# Tuning an antibody against a bacterial flavin reductase

The target is a flavin reductase from Micromonospora krabiensis, or possibly one domain of it, and the binder is an antibody Fv. Every structure and outcome here is computed from models of the interface, and none has been measured.

Target sequence: MVGPVPHTAQRPIWLCRECQEPWPCEPARLELQMQFRNGKASLAAYMAGYLTDAIGDMIKLLPDPNPAPDSQALFDRFIAWTNPSLHPDGGDR

Starting design: VH: EVQLQQSGPELEKPGASVKISCMASGYTSTFSFANWVKQSNGKSLEWIGNIFFILGEERYNQKFKDKATLTVDKSSSTAYMQLKSLTSEDSAVYYCARWIVSLFSPNSTEYWGQGTSVTVSS VL: DIVMTQSPATLSVTPGDRVSLSCRASQSIGKMVHWYQQKSHESPRLLIKYGSGPGIPSRFSGSGSGSDFTLSINSVEPEDVGVYYCQNTYSKPSTFGSGTKLEIK

Modelled complex:
């Protein structure tokens, strides 16, 4: 078996191409944190771009009536993890 | 409540084909996968593949790519798996597991069908 | 393919015991593991997502990261008899361990 494959988003569904979990999945988050290890603000901005794209894609995918987007859930999924809390639970694994 | 109903037991001869269905009732979403899993004689579970309802996009375990074909009917919320060229090694219980993905949350919900027994006579 | 190795194969316990079931992945998979319970003549039921946190019911819990994972039952009930499987969710094919059979003495 060759080394681990990239965990990248499949548009427009925004699931991981490799594991099929909601992107960014844990492996994708870890890889992104490594790539941006010296610039967490840059990572947050980078992910905000993806959040914008994801909202646009997901609105087009869903037929009416569509549940209103949960902005807190989307922030938690795309943004919140980019600047981990100092709290021990936030730093756990 | 979401419930998955699989088609009934199959008894087949070697070389035949069988098509198993898995229908969801209750609240359902096309933003979901139908996963198919084989369990032989109470042994470890083997992932066969899955299909994403909204896109109809399939993915297969390489071991099963020439054995199984996955399809969906979005209007009836039903997933199908066809097994071809049956041999006695295909005798097993086959499960569908429907993974419903929340579009706006990291949470997802997984439901399992009751299983479909396939017996291939020798 | 990622191999999931479970141990022990069978675990015989007395109600009230605290037990731990082991699952090891052949490579690091982070927290990308699920745990299932399968009772006799039933389909598998998801207990733990992403390797950690409380299960349902709460006497079940998962821990571990990387390649070593543990399912814990803090007080075994007679209804917990069955086979427990871990599943790799890091990559496809999504592989399962061979299971640990939990039985009551």
């Amino acid at each position: 078996m060759v080394g681990p494959v990239p965990h990248t988003a499949q548009r427009p569904i925004w699931l991981c191409r490799e594991c099929q979990e909601p992107w960014p999945c844990e492996p994708a988050r870890l890889e992104l944190q490594m790539q941006f290890r010296n610039g967490k603000a840059s990572l947050a901005a980078y992910m905000a771009g993806y959040l914008t794209d994801a909202i646009g894609d997901m609105i087009k995918l869903l037929p009416d009536p569509n549940p209103a987007p949960d902005s807190q859930a989307l922030f938690d999924r795309f943004i919140a993890w980019t600047n981990p809390s100092l709290h021990p639970d936030g730093g756990d694994r | 409540e979401v419930q998955l109903q699989q088609s009934g037991p199959e008894l087949e001869k070697p070389g035949a084909s069988v098509k198993i269905s898995c229908m969801a009732s209750g609240y359902t979403s096309t933003f979901s996968f139908a996963n198919w899993v084989k369990q032989s004689n109470g042994k470890s579970l083997e992932w066969i593949g899955n299909i994403f309802f909204i896109l109809g996009e399939e993915r297969y375990n390489q071991k099963f790519k020439d054995k199984a074909t996955l399809t969906v009917d979005k209007s009836s919320s039903t997933a199908y798996m066809q097994l071809k060229s049956l041999t006695s090694e295909d005798s097993a219980v086959y499960y569908c597991a429907r993974w419903i993905v929340s579009l706006f949350s990291p949470n997802s919900t997984e439901y399992w069908g009751q299983g479909t027994s396939v017996t291939v006579s020798s | 393919d990622i191999v999931m190795t479970q141990s022990p194969a069978t675990l015989s316990v007395t109600p009230g015991d605290r037990v731990s079931l082991s699952c090891r992945a052949s490579q690091s998979i982070g927290k990308m593991v699920h745990w299932y319970q399968q009772k006799s003549h039933e389909s598998p039921r998801l207990l733990i997502k992403y390797g950690s946190g409380p299960g349902i019911p709460s006497r079940f819990s998962g821990s571990g990261s990387g390649s070593d994972f543990t399912l814990s039952i803090n007080s075994v009930e007679p209804e917990d008899v069955g086979v427990y499987y871990c599943q790799n969710t890091y990559s496809k094919p999504s592989t399962f361990g061979s299971g640990t059979k939990l039985e009551i003495k």

Residues are numbered sequentially along each chain, without an antibody numbering scheme.

The starting design sits mostly on loops of the target. Heavy-chain Phe31, Phe33, Phe52 and Leu55 cover the target's Ile13 and Leu15, while heavy-chain Asn50 hydrogen bonds to the target's Gln20. In CDR-H3, Trp99 lies along target residues Gln20 to Pro22, and Phe104 reaches a greasy patch formed by the target's Met58, Leu62, Pro69 and Leu74. The light chain meets the target's His7, Glu18, Cys19, Glu21, Glu26 and Pro27. Each variant is built from the best design so far.

Variant 1. Heavy-chain N50Q and E57S change CDR-H2, where Asn50 hydrogen bonds to the target's Gln20 and Glu57 to its Gln10. With both in place, the binder is predicted to underperform the starting design, so they are dropped. Gln50 keeps its bond, but Ser57 makes no lasting contact. Serine is probably too short to reach Gln10, though the longer side chain at 50 may also cost something.

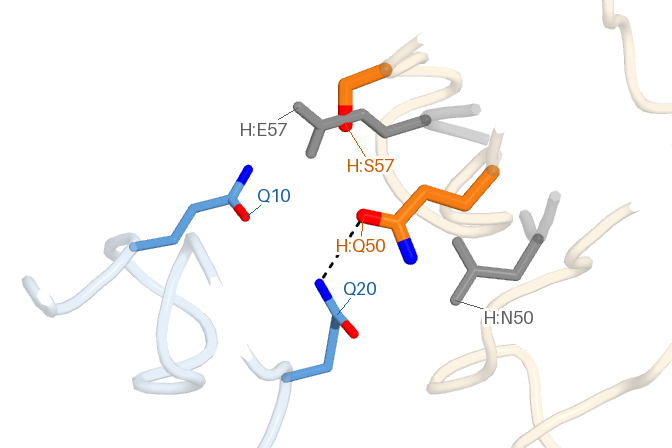
Heavy-chain N50Q and E57S beside the target's Gln10 and Gln20, with old side chains in gray, new ones in orange and target residues in blue. Here and below, any dashes link polar atoms that lie close in one sampled model; some don't hold up in repeat predictions, and the text doesn't count them.

Variant 2. Heavy-chain S108N in CDR-H3 and light-chain G53Q in CDR-L2 replace residues with no steady hold on the target. Benchmarked against the starting design, this variant ranks higher for predicted binding, and both changes stay. Asn108 only grazes the target's Glu21 and Pro22, and Gln53 makes no contact. The benefit may be indirect: the target's Glu21 trades a hydrogen bond from light-chain Tyr50 for a salt bridge with light-chain Lys49, and light-chain Tyr90 picks up the target's Gly3.

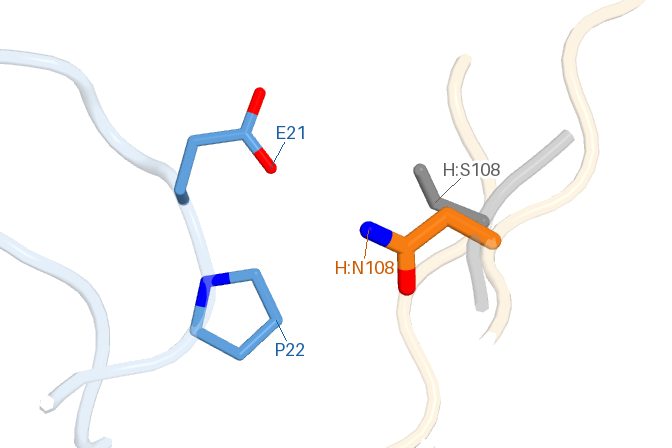
Heavy-chain S108N with the target's Glu21 and Pro22.

Variant 3. Heavy-chain F31R and F33M replace CDR-H1 rings that rest on the target, Phe31 on Ile13 and Phe33 on Leu15 and Gln20. In the models, the pair appears to compromise binding and is set aside. Arg31 forms a salt bridge with the target's Asp64 but leaves Ile13, and Met33 keeps only Gln20. The new charge pair apparently cannot repay the lost hydrophobic cover.

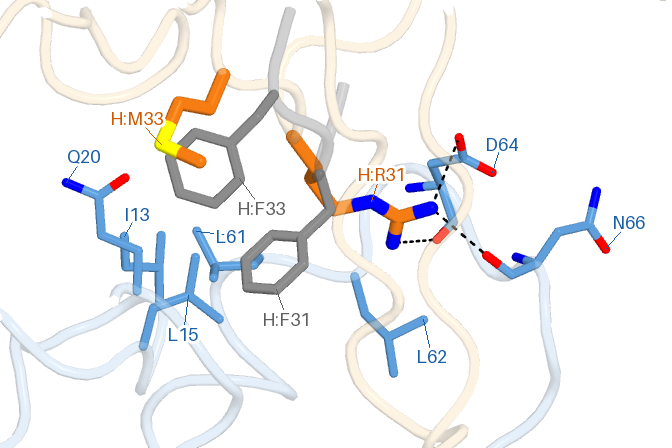
Heavy-chain F31R and F33M among target residues including Ile13, Leu15, Gln20 and Asp64.

Variant 4. Heavy-chain L55V and L103S shorten two leucines. Leu55 touches the target's Ile13, while Leu103 lies against its Met58 and makes a backbone hydrogen bond to its Arg77. With these changes, the modelled binder may well hold the target less tightly, so neither is kept. Val55 loses Ile13, Ser103 touches the target's Pro67 in place of its old partners, and the pose shifts. Both sites probably need a longer nonpolar side chain.

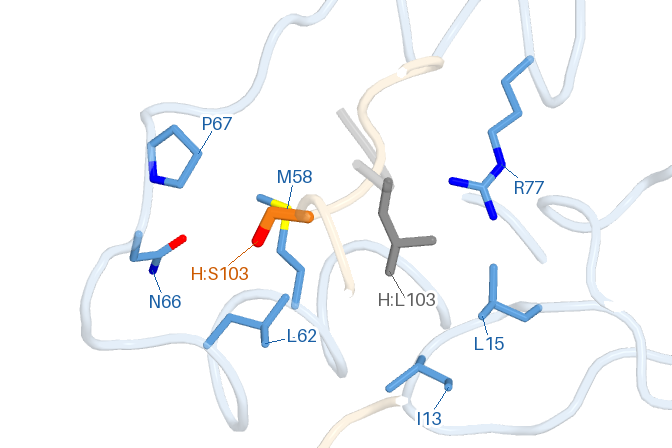
Heavy-chain L103S with target residues including Met58, Leu62, Pro67 and Arg77.

Variant 5. Light-chain S28A and I29R alter CDR-L1, where Ser28 hydrogen bonds to the backbone of the target's Met1 and Ile29 has no steady contact. The changes are predicted to weaken binding and are discarded. Neither new residue engages the target, and light-chain Tyr90 loses the target's Gly3 and its bond to Val5. The missing hydroxyl may matter, or arginine may unsettle a loop that isoleucine supported.

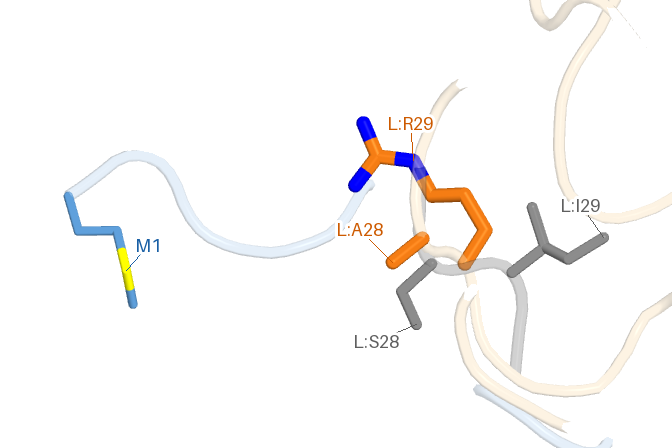
Light-chain S28A and I29R with the target's Met1.

Variant 6. Heavy-chain E57Q and L103M revisit Glu57, bonded to the target's Gln10, and Leu103, next to its Met58 and Arg77. With these in place, the binder is expected to outbind the best design so far, and both carry forward. Gln57 keeps the hydrogen bond without the charge. Met103 keeps the old contacts and adds the target's Ile13 and Leu62. Its long, flexible side chain plausibly fills this hydrophobic spot better, though the two changes are not tested apart.

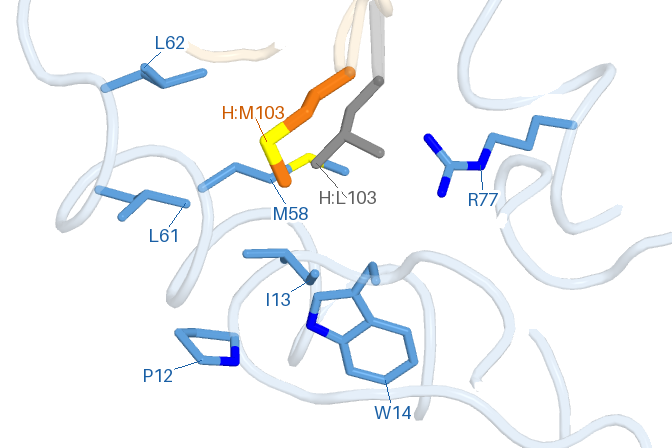
Heavy-chain L103M with target residues including Ile13, Met58, Leu62 and Arg77.

Variant 7. Light-chain Y90I and S91F change CDR-L3. Tyr90 lies against the target's Gly3, Val5, His7 and Pro27, hydrogen bonding to the first three, and Ser91 touches the target's Glu18. Against the best design so far, the variant ranks far lower for predicted binding and is dropped. Ile90 still meets His7 and Pro27 but makes none of the hydrogen bonds, and Phe91 finds no partner. Light-chain Lys92 also loses its backbone bond to Glu18, suggesting that the loop sits less well.

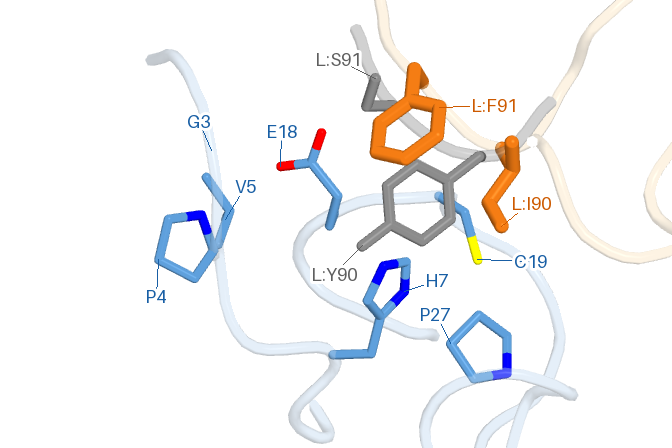
Light-chain Y90I and S91F with target residues including Gly3, Val5, His7, Glu18 and Pro27.

Variant 8. Light-chain G30V and Y50R replace Gly30, which brushes the target's Val2, and Tyr50, which brushes its Glu21 and Glu26. The computed effect on binding appears neutral, and the pair is not adopted. Val30 settles against the target's Glu26, Pro27 and Leu30, but Arg50 makes no steady contact despite the nearby acids. Light-chain Tyr90 loses Gly3 and its bond to Val5, so gains and losses may cancel.

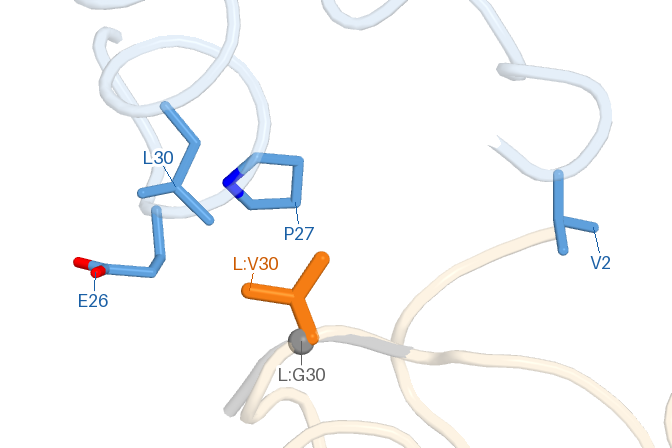
Light-chain G30V with the target's Val2, Glu26, Pro27 and Leu30.

Variant 9. Heavy-chain S102A and light-chain G30P change residues that skim the target, Ser102 at Pro67 and Gly30 at Val2. With them, the predicted grip may well be looser, and both are left behind. Ala102 has no contact, while Pro30 touches the target's Leu30. Heavy-chain Met103 loses its backbone bond to the target's Arg77, hinting that CDR-H3 has moved, though proline's rigidity in CDR-L1 could also contribute.

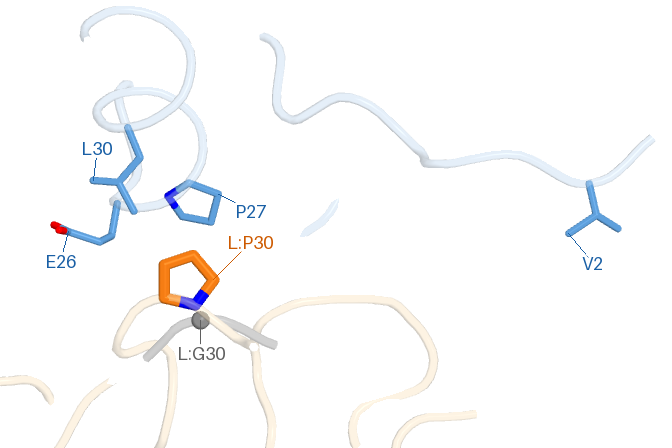
Light-chain G30P with the target's Val2, Glu26, Pro27 and Leu30.

Variant 10. Heavy-chain F33N and V101T put polar groups at Phe33, which covers the target's Leu15 and Gln20, and Val101, which lightly touches its Leu15 and Pro22. They weaken predicted binding sharply and are rejected. Asn33 hardly reaches Gln20, and Thr101 makes no steady contact. Both have left Leu15, echoing variant 3 and suggesting that this leucine needs nonpolar cover.

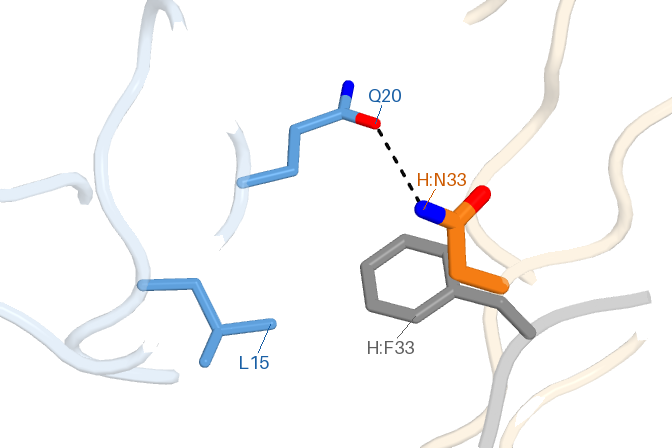
Heavy-chain F33N with the target's Leu15 and Gln20.

Variant 11. Heavy-chain L55I and light-chain S91A are conservative changes to Leu55, on the target's Ile13, and Ser91, on its Glu18. With both in place, the modelled binder appears to match the best design so far, which stays as it is. Ile55 still reaches Ile13, as valine did not, and Ala91 grazes the target's Val5 and Glu18. The serine hydroxyl seems dispensable here.

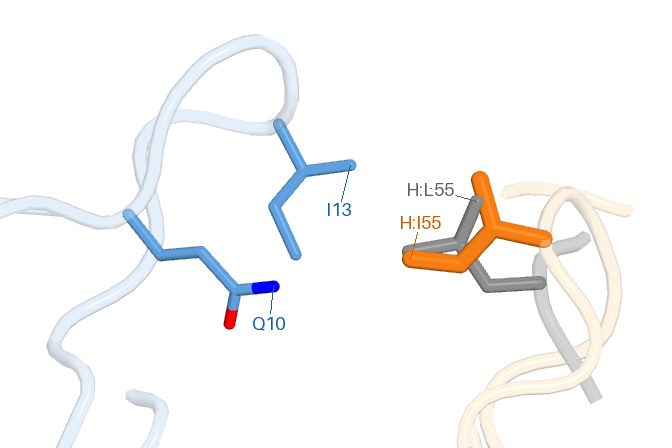
Heavy-chain L55I with the target's Gln10 and Ile13.

Variant 12. Heavy-chain V101L and P106T change CDR-H3, where Val101 just touches the target's Leu15 and Pro22, and Pro106 its Asp70 and Ala73. Set against the best design so far, this variant ranks higher for predicted binding and takes its place. Leu101 packs against Leu15, while Thr106 meets the target's Pro22 and Arg77 and hydrogen bonds to its Arg93. Heavy-chain Phe104 gains the target's Leu62 and a backbone bond to Arg77, although heavy-chain Ile54 leaves the target's Leu61. Extra reach at 101 and a freer backbone at 106 may together seat the loop more snugly.

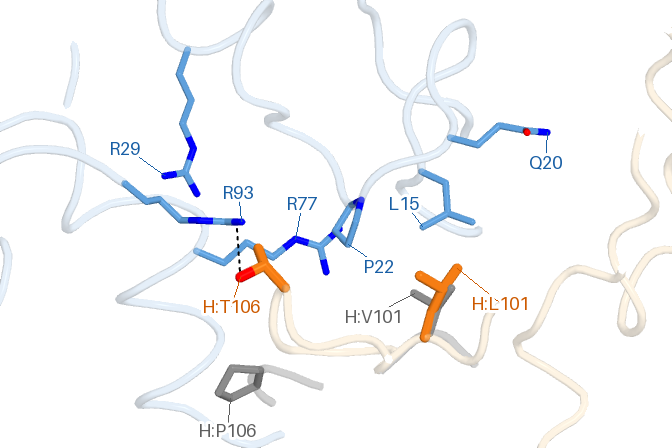
Heavy-chain P106T and V101L with target residues including Leu15, Pro22, Arg77 and Arg93, the old binder laid onto the new pose.

Variant 13. Heavy-chain L55I returns, now with heavy-chain S105I. Leu55 rests on the target's Ile13, and Ser105 lightly touches its Pro22, Ala73 and Arg77. By the calculations, the pair appears to compromise binding severely, and it is dropped. Ile55 keeps Ile13 and Ile105 meets Ala73, but heavy-chain Phe104 loses Leu62 and its Arg77 bond, and heavy-chain Thr106 loses Pro22. Since L55I was tolerated in variant 11, the likelier cause is bulk at 105 displacing its neighbors.

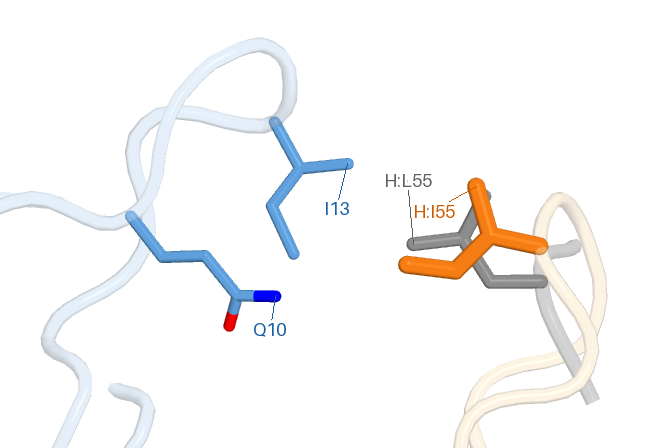
Heavy-chain L55I with the target's Gln10 and Ile13.

Variant 14. Heavy-chain N50T and light-chain S91T replace Asn50, bonded to the target's Gln20, and Ser91, against its Glu18. With these changes, the modelled binder may well bind far less tightly, and neither survives. Thr50 keeps the Gln20 bond and Thr91 gains one to Glu18, so their own contacts do not explain the drop. It may reflect knock-on changes: heavy-chain Phe31 moves from the target's Ile13 and Leu15 to its Leu61 and Leu62, and heavy-chain Arg59 loses its bond to the Glu18 backbone.

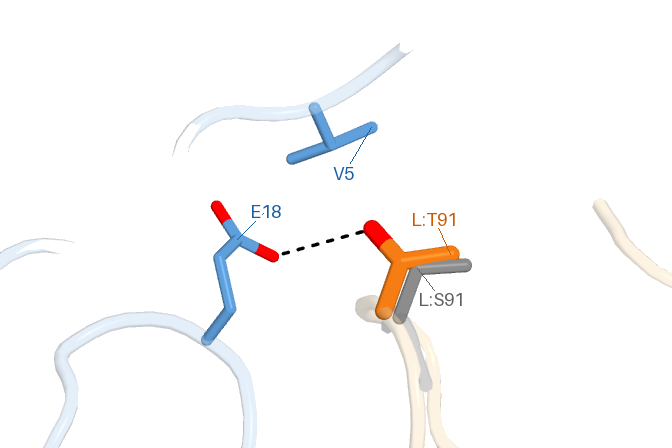
Light-chain S91T with the target's Val5 and Glu18.

Variant 15. Heavy-chain S105E and light-chain Y90L change Ser105, near the target's Pro22, Ala73 and Arg77, and Tyr90, which bonds to its Val5 and His7 and touches its Pro27. The pair is predicted to weaken binding and is discarded. Glu105 lands near the target's Asp70, where like charges probably repel, and heavy-chain Phe104 loses the target's Asp70 and Leu74. Leu90 retains only Pro27. Either change could account for the loss.

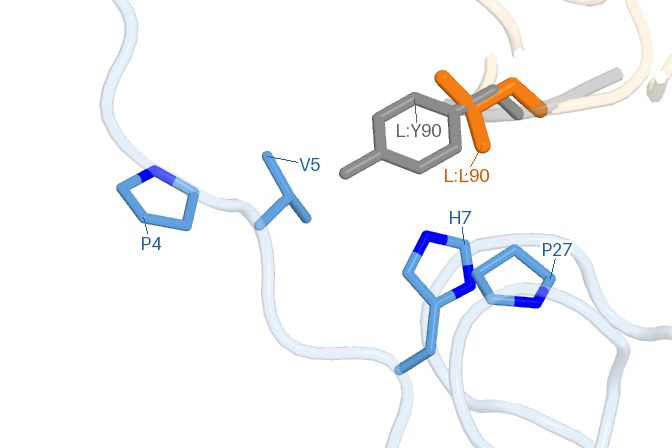
Light-chain Y90L with the target's Pro4, Val5, His7 and Pro27.

Variant 16. Heavy-chain I54L and light-chain T89I change Ile54, now without a steady contact, and Thr89, which grazes the target's Cys19. With both in place, the binder is predicted to outbind the best design so far, and they are kept. Leu54 only brushes the target's Ile13, and Ile89 its Cys19 and Glu21. Heavy-chain Arg59 gains a salt bridge with the target's Glu18, while light-chain Lys49 loses its bridge to Glu21. These contacts do not clearly explain the gain.

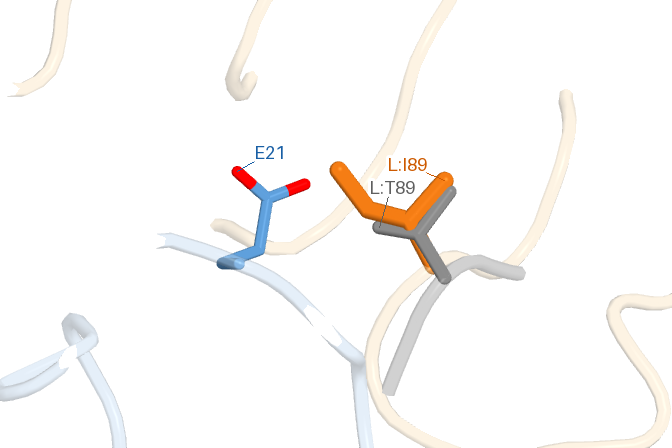
Light-chain T89I with the target's Glu21.

Variant 16 is the best design overall, with a confidently modelled interface and far better predicted binding than the start. It carries heavy-chain I54L, E57Q, V101L, L103M, P106T and S108N, plus light-chain G53Q and T89I.

Final design: VH: EVQLQQSGPELEKPGASVKISCMASGYTSTFSFANWVKQSNGKSLEWIGNIFFLLGQERYNQKFKDKATLTVDKSSSTAYMQLKSLTSEDSAVYYCARWILSMFSTNNTEYWGQGTSVTVSS VL: DIVMTQSPATLSVTPGDRVSLSCRASQSIGKMVHWYQQKSHESPRLLIKYGSQPGIPSRFSGSGSGSDFTLSINSVEPEDVGVYYCQNIYSKPSTFGSGTKLEIK

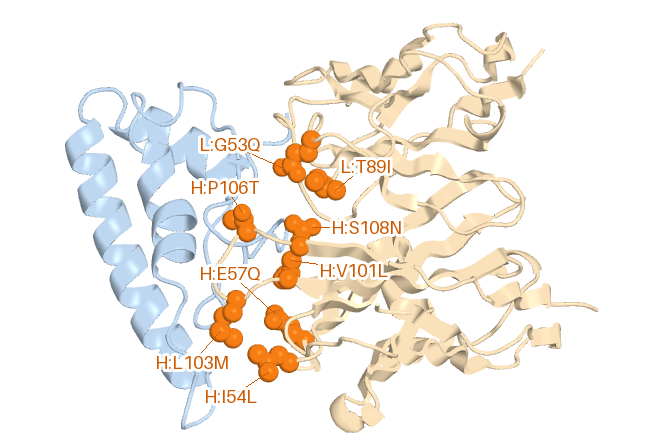
The final complex, with the target in pale blue, the binder in pale orange and side chains that differ from the start as orange spheres.

So what does this target want? Changes came in pairs, so single positions are judged by inference, but the predictions chiefly favor hydrophobic cover. Heavy-chain Phe31, Phe33, Phe52, Leu101 and a leucine or isoleucine at 55 shield the target's Ile13 and Leu15. Heavy-chain Met103 and Phe104 fill the patch around the target's Met58 and Leu62, with their backbones bonded to its Arg77. Heavy-chain Trp99 lies over the target's Gln20 and Glu21, and Thr106 against its Pro22.

Around that core, the predictions favor polar partners of suitable length: heavy-chain Asn50 for the target's Gln20, Gln57 for its Gln10 and Arg59 for its Glu18. In the light chain, they favor tyrosine at 90, against the target's His7 and Pro27, and serine or alanine at 91. They argue against short or polar replacements over the hydrophobic patches, bulk or negative charge at heavy-chain 105, and giving up existing packing for a new salt bridge.